User: Which surface does this nanobody cover on its target, a DUF732 domain-containing protein from Mycobacteriaceae?

Target: MKYLVGIMLSLAAGAVASATPAAASEDEFVREMQTRYAFLTDGQLRAEGAKICSVLGGGTPASDAVGMVREDLGVSISAAGEIVSAAVVQLGC

Starting nanobody: QLQLVESGGGLVQAGGSMRLSCAASRNIIDYVMGWHRQAPGKQRELVAKIQGGSIWYADSVKGRFTISRDNTKNTVYLQMNSLKVEDTAVYYCAAMDPSPSREYWGQGTQVTVSS

The predicted pose of the binder on its target:
Amino acid sequence: MKYLVGIMLSLAAGAVASATPAAASEDEFVREMQTRYAFLTDGQLRAEGAKICSVLGGGTPASDAVGMVREDLGVSISAAGEIVSAAVVQLGC
Amino acid sequence: QLQLVESGGGLVQAGGSMRLSCAASRNIIDYVMGWHRQAPGKQRELVAKIQGGSIWYADSVKGRFTISRDNTKNTVYLQMNSLKVEDTAVYYCAAMDPSPSREYWGQGTQVTVSS
Repeated sequence: MKYLVGIMLSLAAGAVASATPAAASEDEFVREMQTRYAFLTDGQLRAEGAKICSVLGGGTPASDAVGMVREDLGVSISAAGEIVSAAVVQLGC
Repeated sequence: QLQLVESGGGLVQAGGSMRLSCAASRNIIDYVMGWHRQAPGKQRELVAKIQGGSIWYADSVKGRFTISRDNTKNTVYLQMNSLKVEDTAVYYCAAMDPSPSREYWGQGTQVTVSS
């Protein structure tokens, strides 16, 4: 089984990726949560913030999102609730 | 109540090495232990953490810093090699009790890297 991933000759015109408003909001969410939960990493919080917004946007109740965060990050229920609430405020979900 | 005291900071030239120590007032075997740093004008950031046999490093220090602990001495170490000027910061030892997610902090030790 051979994938010929066509070598995209990287004529990716060097789009300088500017920080978008959503990326700035994500950075603020991560900074705020790390101030309160110093042992959560950047990667954990970015992935979880995106996941929270996805499930809430899909109609998942907030209480179920809290349960999800508790399991995903291994944090207490109260910490998970705060993380979901902060995602709503900071990420606009 | 867990008390943490850092030591070993100071002035070092770029490219040099330094080892930080963190003495805990009681047994640390059940805690997540970590090192954070705060450079002037910046937010405090997690540098490394150790929990049981699992170790994590921030990308900015991976390959240069090593966290370790000696549970018989209730002490955590941060070995810092190939130091850069951007490593200049106050370094804090921290511990987290996973249940109920309570965090304990040392008072910090200054590390200054001169070029």

Expert: It covers mainly a loop bearing target A38, F39 and T41, with several binder side chains gathered around the phenylalanine ring. All structures and outcomes here are computed predictions, and none comes from an experiment. Numbering is sequential along each chain, with no antibody scheme.

User: With the start as the working design, what does M96V do? This CDR3 methionine lies against target F39.

Expert: Predicted affinity decreases sharply, and the mutant has no reliable pose. Short, branched valine probably cannot reach the ring as flexible methionine does.

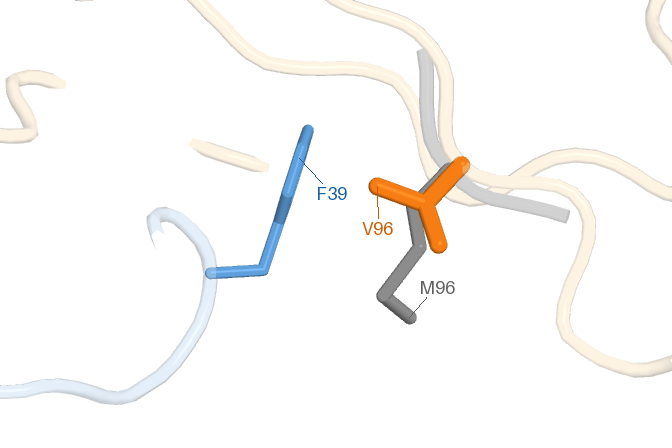
M96V overlaid on the earlier pose, with the old side chain gray, the new one orange and target F39 blue. These views use one predicted model apiece and draw its polar contacts as dashes; a bond that most other predictions lack is treated as absent in the text.

User: What about A95P with E103Y in CDR3? A95 grazes target F39, while E103 rests on it and hydrogen-bonds to the target's A38 backbone.

Expert: The pair is predicted to be very damaging, leaving no dependable complex. Proline may distort the loop's base, or tyrosine may forfeit the hydrogen bond.

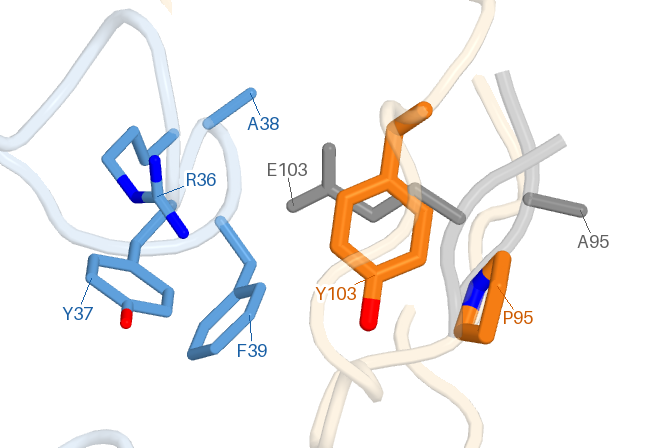
E103Y and A95P with target R36, Y37, A38 and F39.

User: And S101G? That CDR3 serine only brushes target S76.

Expert: Predicted affinity increases, and this mutant becomes the working design. Glycine makes no lasting contact with the target, so the contacts do not explain the gain.

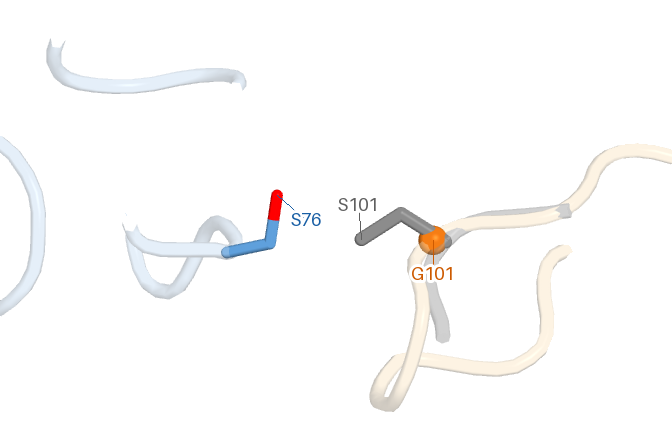
S101G near target S76.

User: How does K49M fare with A95V? K49, in CDR2, lies against target F39 and hydrogen-bonds to its backbone, while A95 skims the same residue.

Expert: This mutant is far inferior by the score and cannot be placed with confidence. Methionine lacks lysine's hydrogen-bond donor, a plausible cause, though valine may contribute.

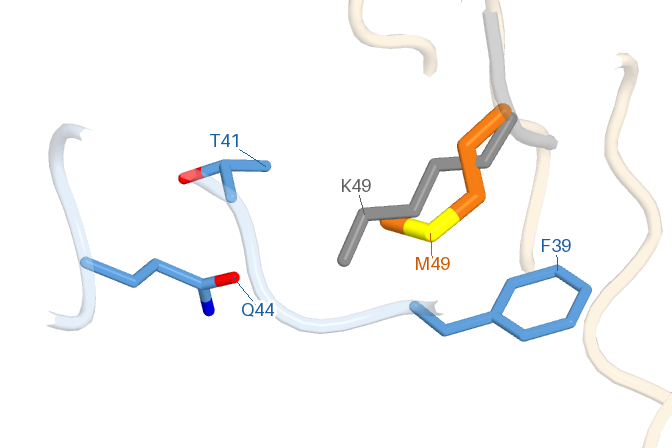
K49M overlaid on the earlier pose, with target F39, T41 and Q44.

User: Suppose K49M comes with V32I, at a CDR1 position that also touches target F39?

Expert: Predicted affinity is much lower, with no trustworthy pose. Suspicion falls on K49M, common to both mutants, but neither isolates it.

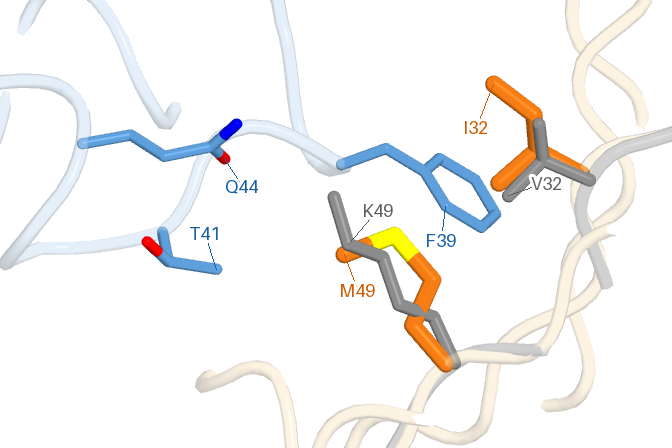
K49M and V32I overlaid on the earlier pose, with target F39, T41 and Q44.

User: What of M96R, P100G and E103D in CDR3? M96 and E103 flank target F39, E103 bonds to target A38, and P100 grazes target S76.

Expert: Together they are predicted to diminish binding greatly, and no clear pose emerges. Arginine may bring unwelcome charge to the ring, and aspartate may fall short of the backbone.

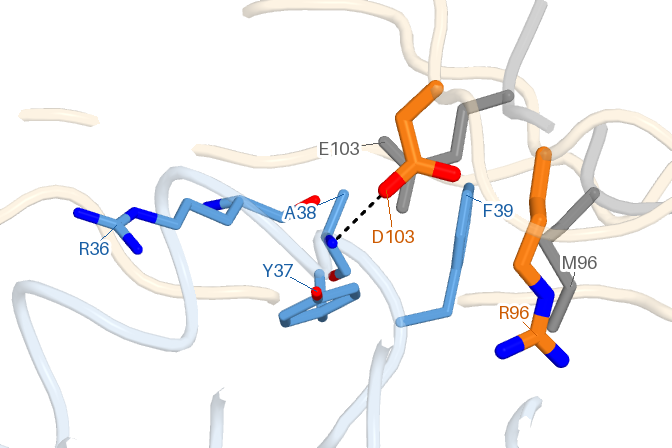
E103D and M96R with target R36, Y37, A38 and F39.

User: And G34D, M96F and E103W? G34, in CDR1, lightly touches target F39, which the other two press against.

Expert: Predicted affinity decreases steeply, leaving the placement uncertain. A carboxylate and two bulky aromatics could overcrowd the space for target F39, though their effects cannot be separated.

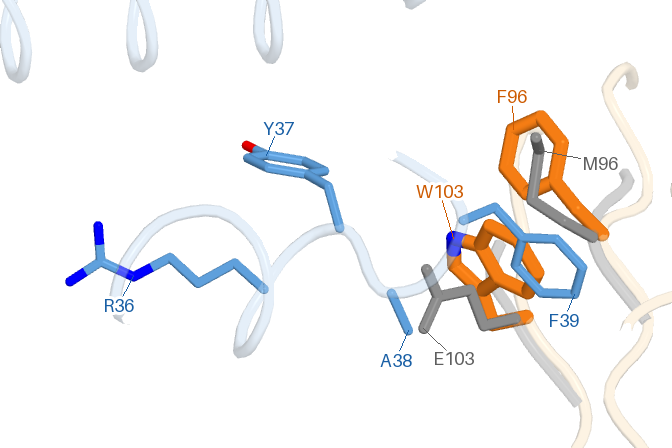
E103W and M96F overlaid on the earlier pose, with target R36, Y37, A38 and F39.

User: What happens with W56L alone? This CDR2 tryptophan rests on target T41.

Expert: The swap is predicted to be highly damaging, with no credible pose. Leucine is hydrophobic too, so the loss may reflect a need for a broad, flat ring.

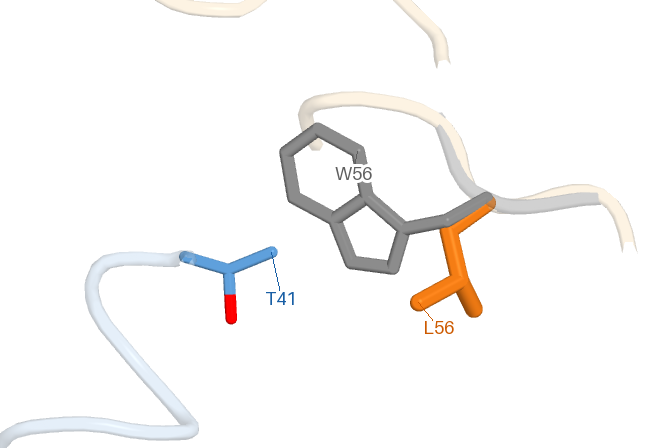
W56L overlaid on the earlier pose, with target T41.

User: How about K49H, A94W and E103V? All three original residues contact target F39, A94 from the base of CDR3.

Expert: By the score, the mutant is greatly inferior, and its position is unresolved. Tryptophan may fill the room the ring needs, while the other swaps could cost two hydrogen bonds to the target backbone.

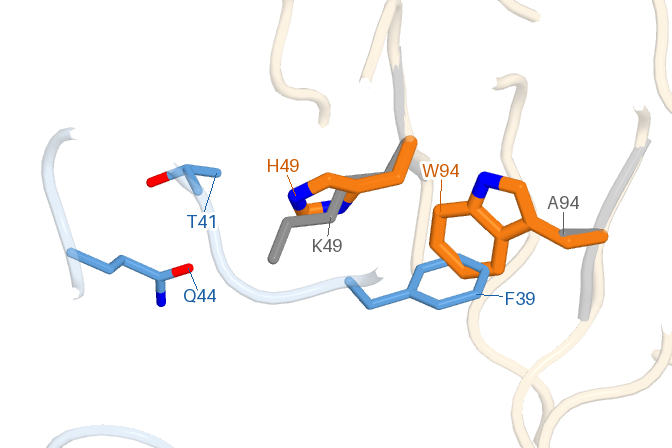
K49H and A94W overlaid on the earlier pose, with target F39, T41 and Q44.

User: What does K49L do by itself, given the lysine's packing and hydrogen bond with target F39?

Expert: It is predicted to diminish binding severely, and no reliable complex forms. This isolates position 49 and suggests that nonpolar bulk cannot replace lysine's reach and amino group.

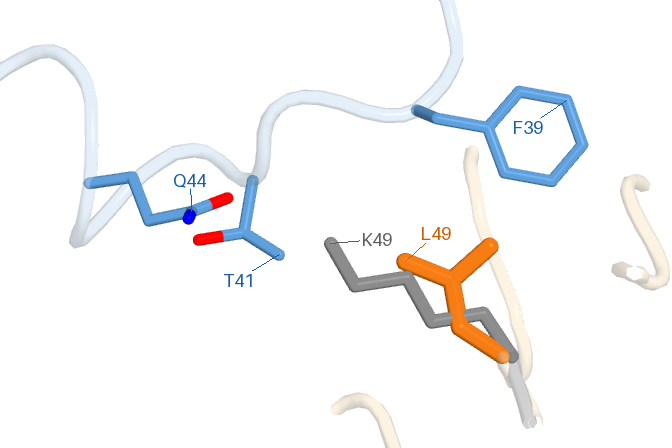
K49L overlaid on the earlier pose, with target F39, T41 and Q44.

User: And W56S with M96K, replacing side chains that meet target T41 and F39, respectively?

Expert: Predicted affinity is far lower, without a settled pose. Serine offers little packing surface and lysine puts charge beside a hydrophobic contact, so either could be responsible.

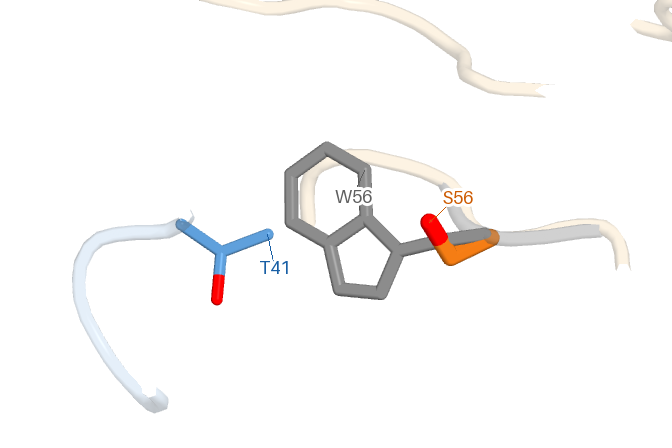
W56S overlaid on the earlier pose, with target T41.

User: What about W56Y with P100T? The tryptophan lies on target T41, and the proline skims target S76.

Expert: This pair is predicted to boost binding, and both swaps join S101G in the working design. Y56 still lies on target T41, while T100 has no persistent contact. Tyrosine probably preserves the aromatic face, but the gain could come from either swap.

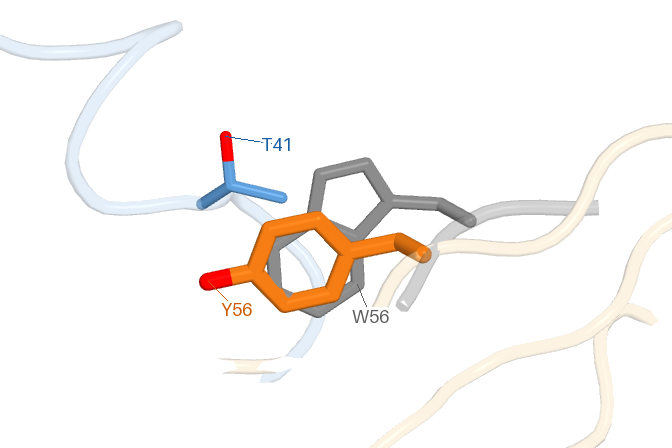
W56Y beside target T41.

User: How do V32L, G53S and G101S fare? V32 touches target F39, while G53 in CDR2 and G101 have no stable contacts.

Expert: They are predicted to be tolerated, with essentially no change, so the working design stays. L32 keeps the ring contact and S53 gains none. S101 and the T100 backbone hydrogen-bond to target S76, K49 bonds to target Q44, and E103 meets target Y37. Framework Q43 lets go of target R31 and T35, perhaps offsetting those additions.

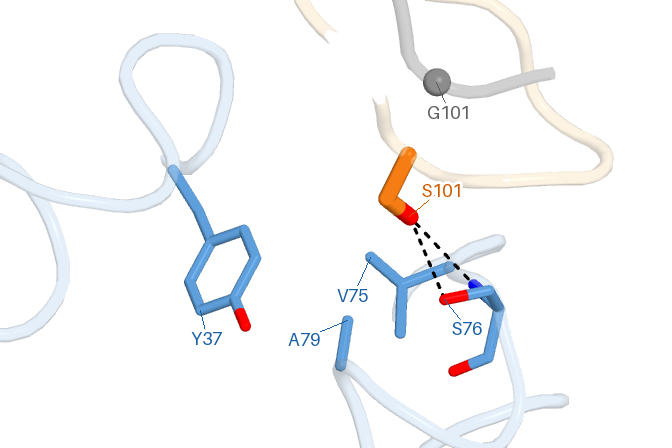
G101S with target Y37, V75, S76 and A79.

User: And Y56S, where the tyrosine sits against target T41?

Expert: Predicted affinity decreases greatly. Serine scarcely reaches target T41, and E103 loses its packing on target A38. Framework L46 now meets target T41 and K49 bonds to target Q44, but these apparently cannot make up for the ring.

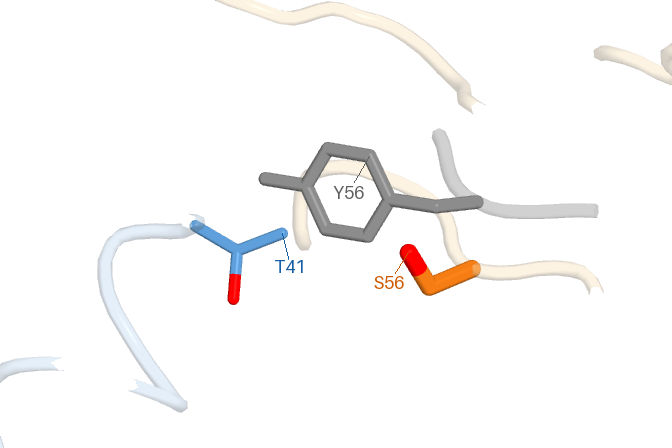
Y56S beside target T41.

User: What of M96E with E103L? Both original residues touch target F39, and E103 also packs against and bonds to target A38.

Expert: The mutant is far inferior by the score, with no convincing pose. Exchanging the acidic and nonpolar roles probably mismatches both sites.

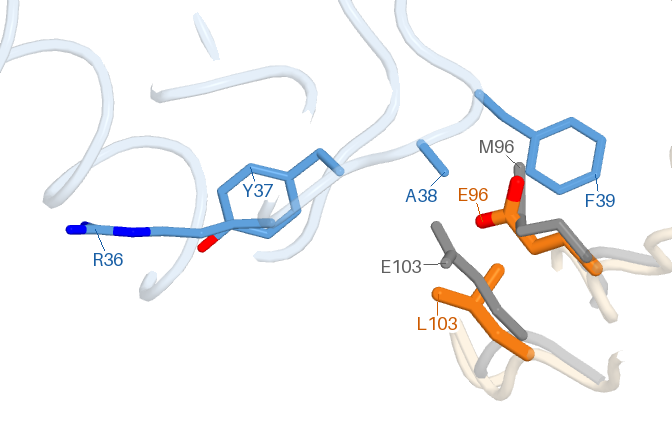
E103L and M96E overlaid on the earlier pose, with target R36, Y37, A38 and F39.

User: What if E103N alone changes that contact with target A38 and F39?

Expert: Predicted affinity is much lower, and the binder's placement is doubtful. Asparagine can form hydrogen bonds but is shorter and neutral, so glutamate's length, charge or both seem to matter.

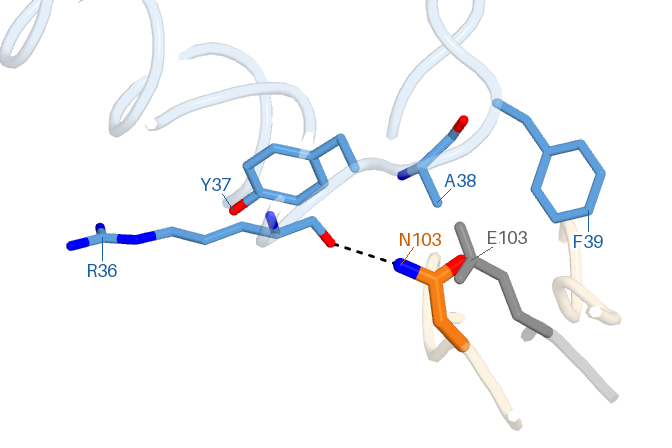
E103N with target R36, Y37, A38 and F39.

User: How about V32T, G34Y and E103R? V32 and E103 lie against target F39, G34 grazes it, and E103 holds target A38.

Expert: The combination is predicted to be severely damaging and yields no dependable pose. Charge reversal at 103 is a plausible cause, as are crowding at 34 and polarity at 32.

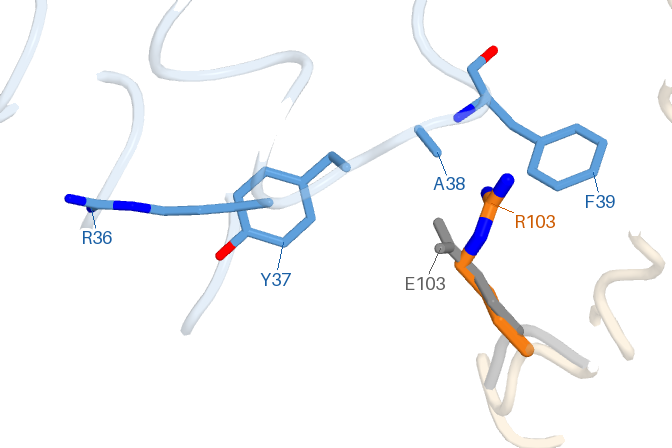
E103R overlaid on the earlier pose, with target R36, Y37, A38 and F39.

User: And Y56L, at the contact with target T41?

Expert: It is predicted to diminish binding sharply, with no well-defined complex. This echoes W56L and supports a preference for an aromatic side chain.

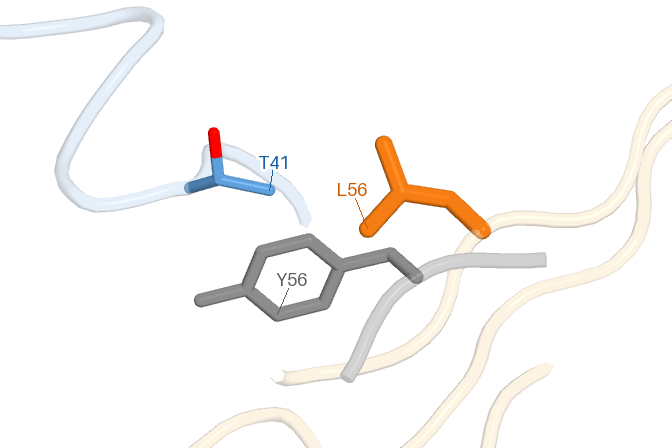
Y56L beside target T41.

User: What do V32I, M33T and G101S do? In CDR1, V32 rests on target F39 and M33 brushes it, while G101 has no lasting contact.

Expert: Predicted affinity increases, making this the working design. I32 and T33 contact the ring much as their predecessors do. S101 lies against target Y37 and hydrogen-bonds to the backbone and side chain of target S76. New hydrogen bonds also join K49 to target Q44, Q51 to the target's L73 backbone, and the P98 backbone to that of target S76, while Q43 releases target R31 and T35.

The added bonds may help, but no single swap earns the credit. Since removing S101 is favorable earlier and restoring it alongside V32L and G53S is neutral, its value probably depends on its surroundings.

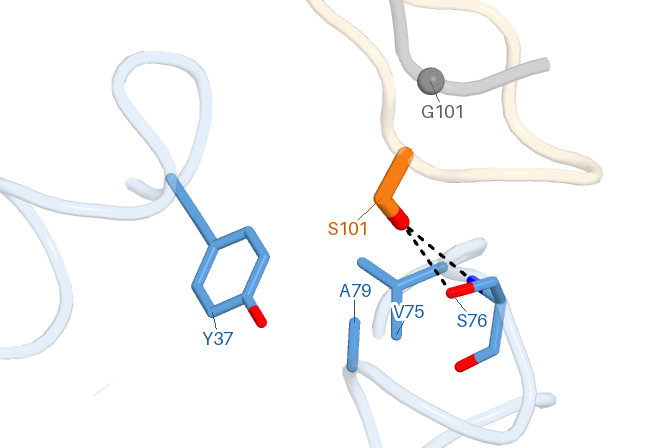
G101S with target Y37, V75, S76 and A79.

User: Which design ranks highest overall?

Expert: That mutant does. It differs from the start by V32I, M33T, W56Y and P100T and is far superior by the score, though its modelled interface is only moderately confident.

Final nanobody: QLQLVESGGGLVQAGGSMRLSCAASRNIIDYITGWHRQAPGKQRELVAKIQGGSIYYADSVKGRFTISRDNTKNTVYLQMNSLKVEDTAVYYCAAMDPSTSREYWGQGTQVTVSS

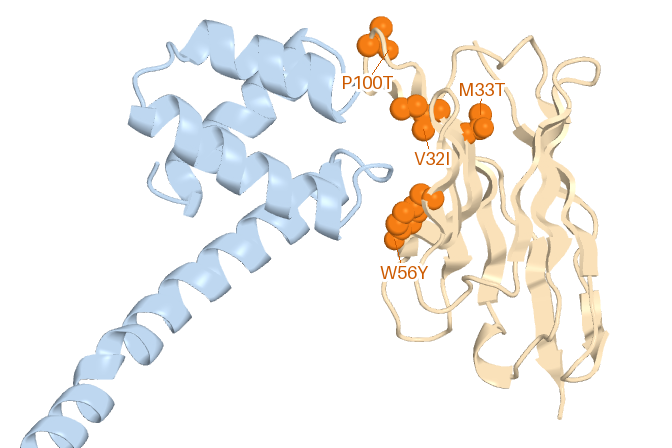
The final complex, with the target pale blue, the binder pale orange and side chains that differ from the start as orange spheres.

User: What does this target want from a binder?

Expert: The predictions favor a snug, largely nonpolar pocket around target F39, formed by binder I32, H36, L46, K49, A94 and M96, with W105 against target A38. Position 32 accommodates valine, leucine or isoleucine, whereas methionine at 96 is clearly preferred to valine.

They also favor hydrogen bonds to that target loop's backbone from H36, K49 and E103, and an aromatic residue at 56 over target T41. At the edge, binder Q51, P98 and S101 add bonds to target L73 and S76, though their separate worth is unclear.

For predicted affinity, the clearest swaps to avoid are leucine at 49, leucine or serine at 56, valine at 96 and asparagine at 103. New charge or bulk at 34, 94 or 96 also looks unfavorable, but that evidence comes only from combined swaps.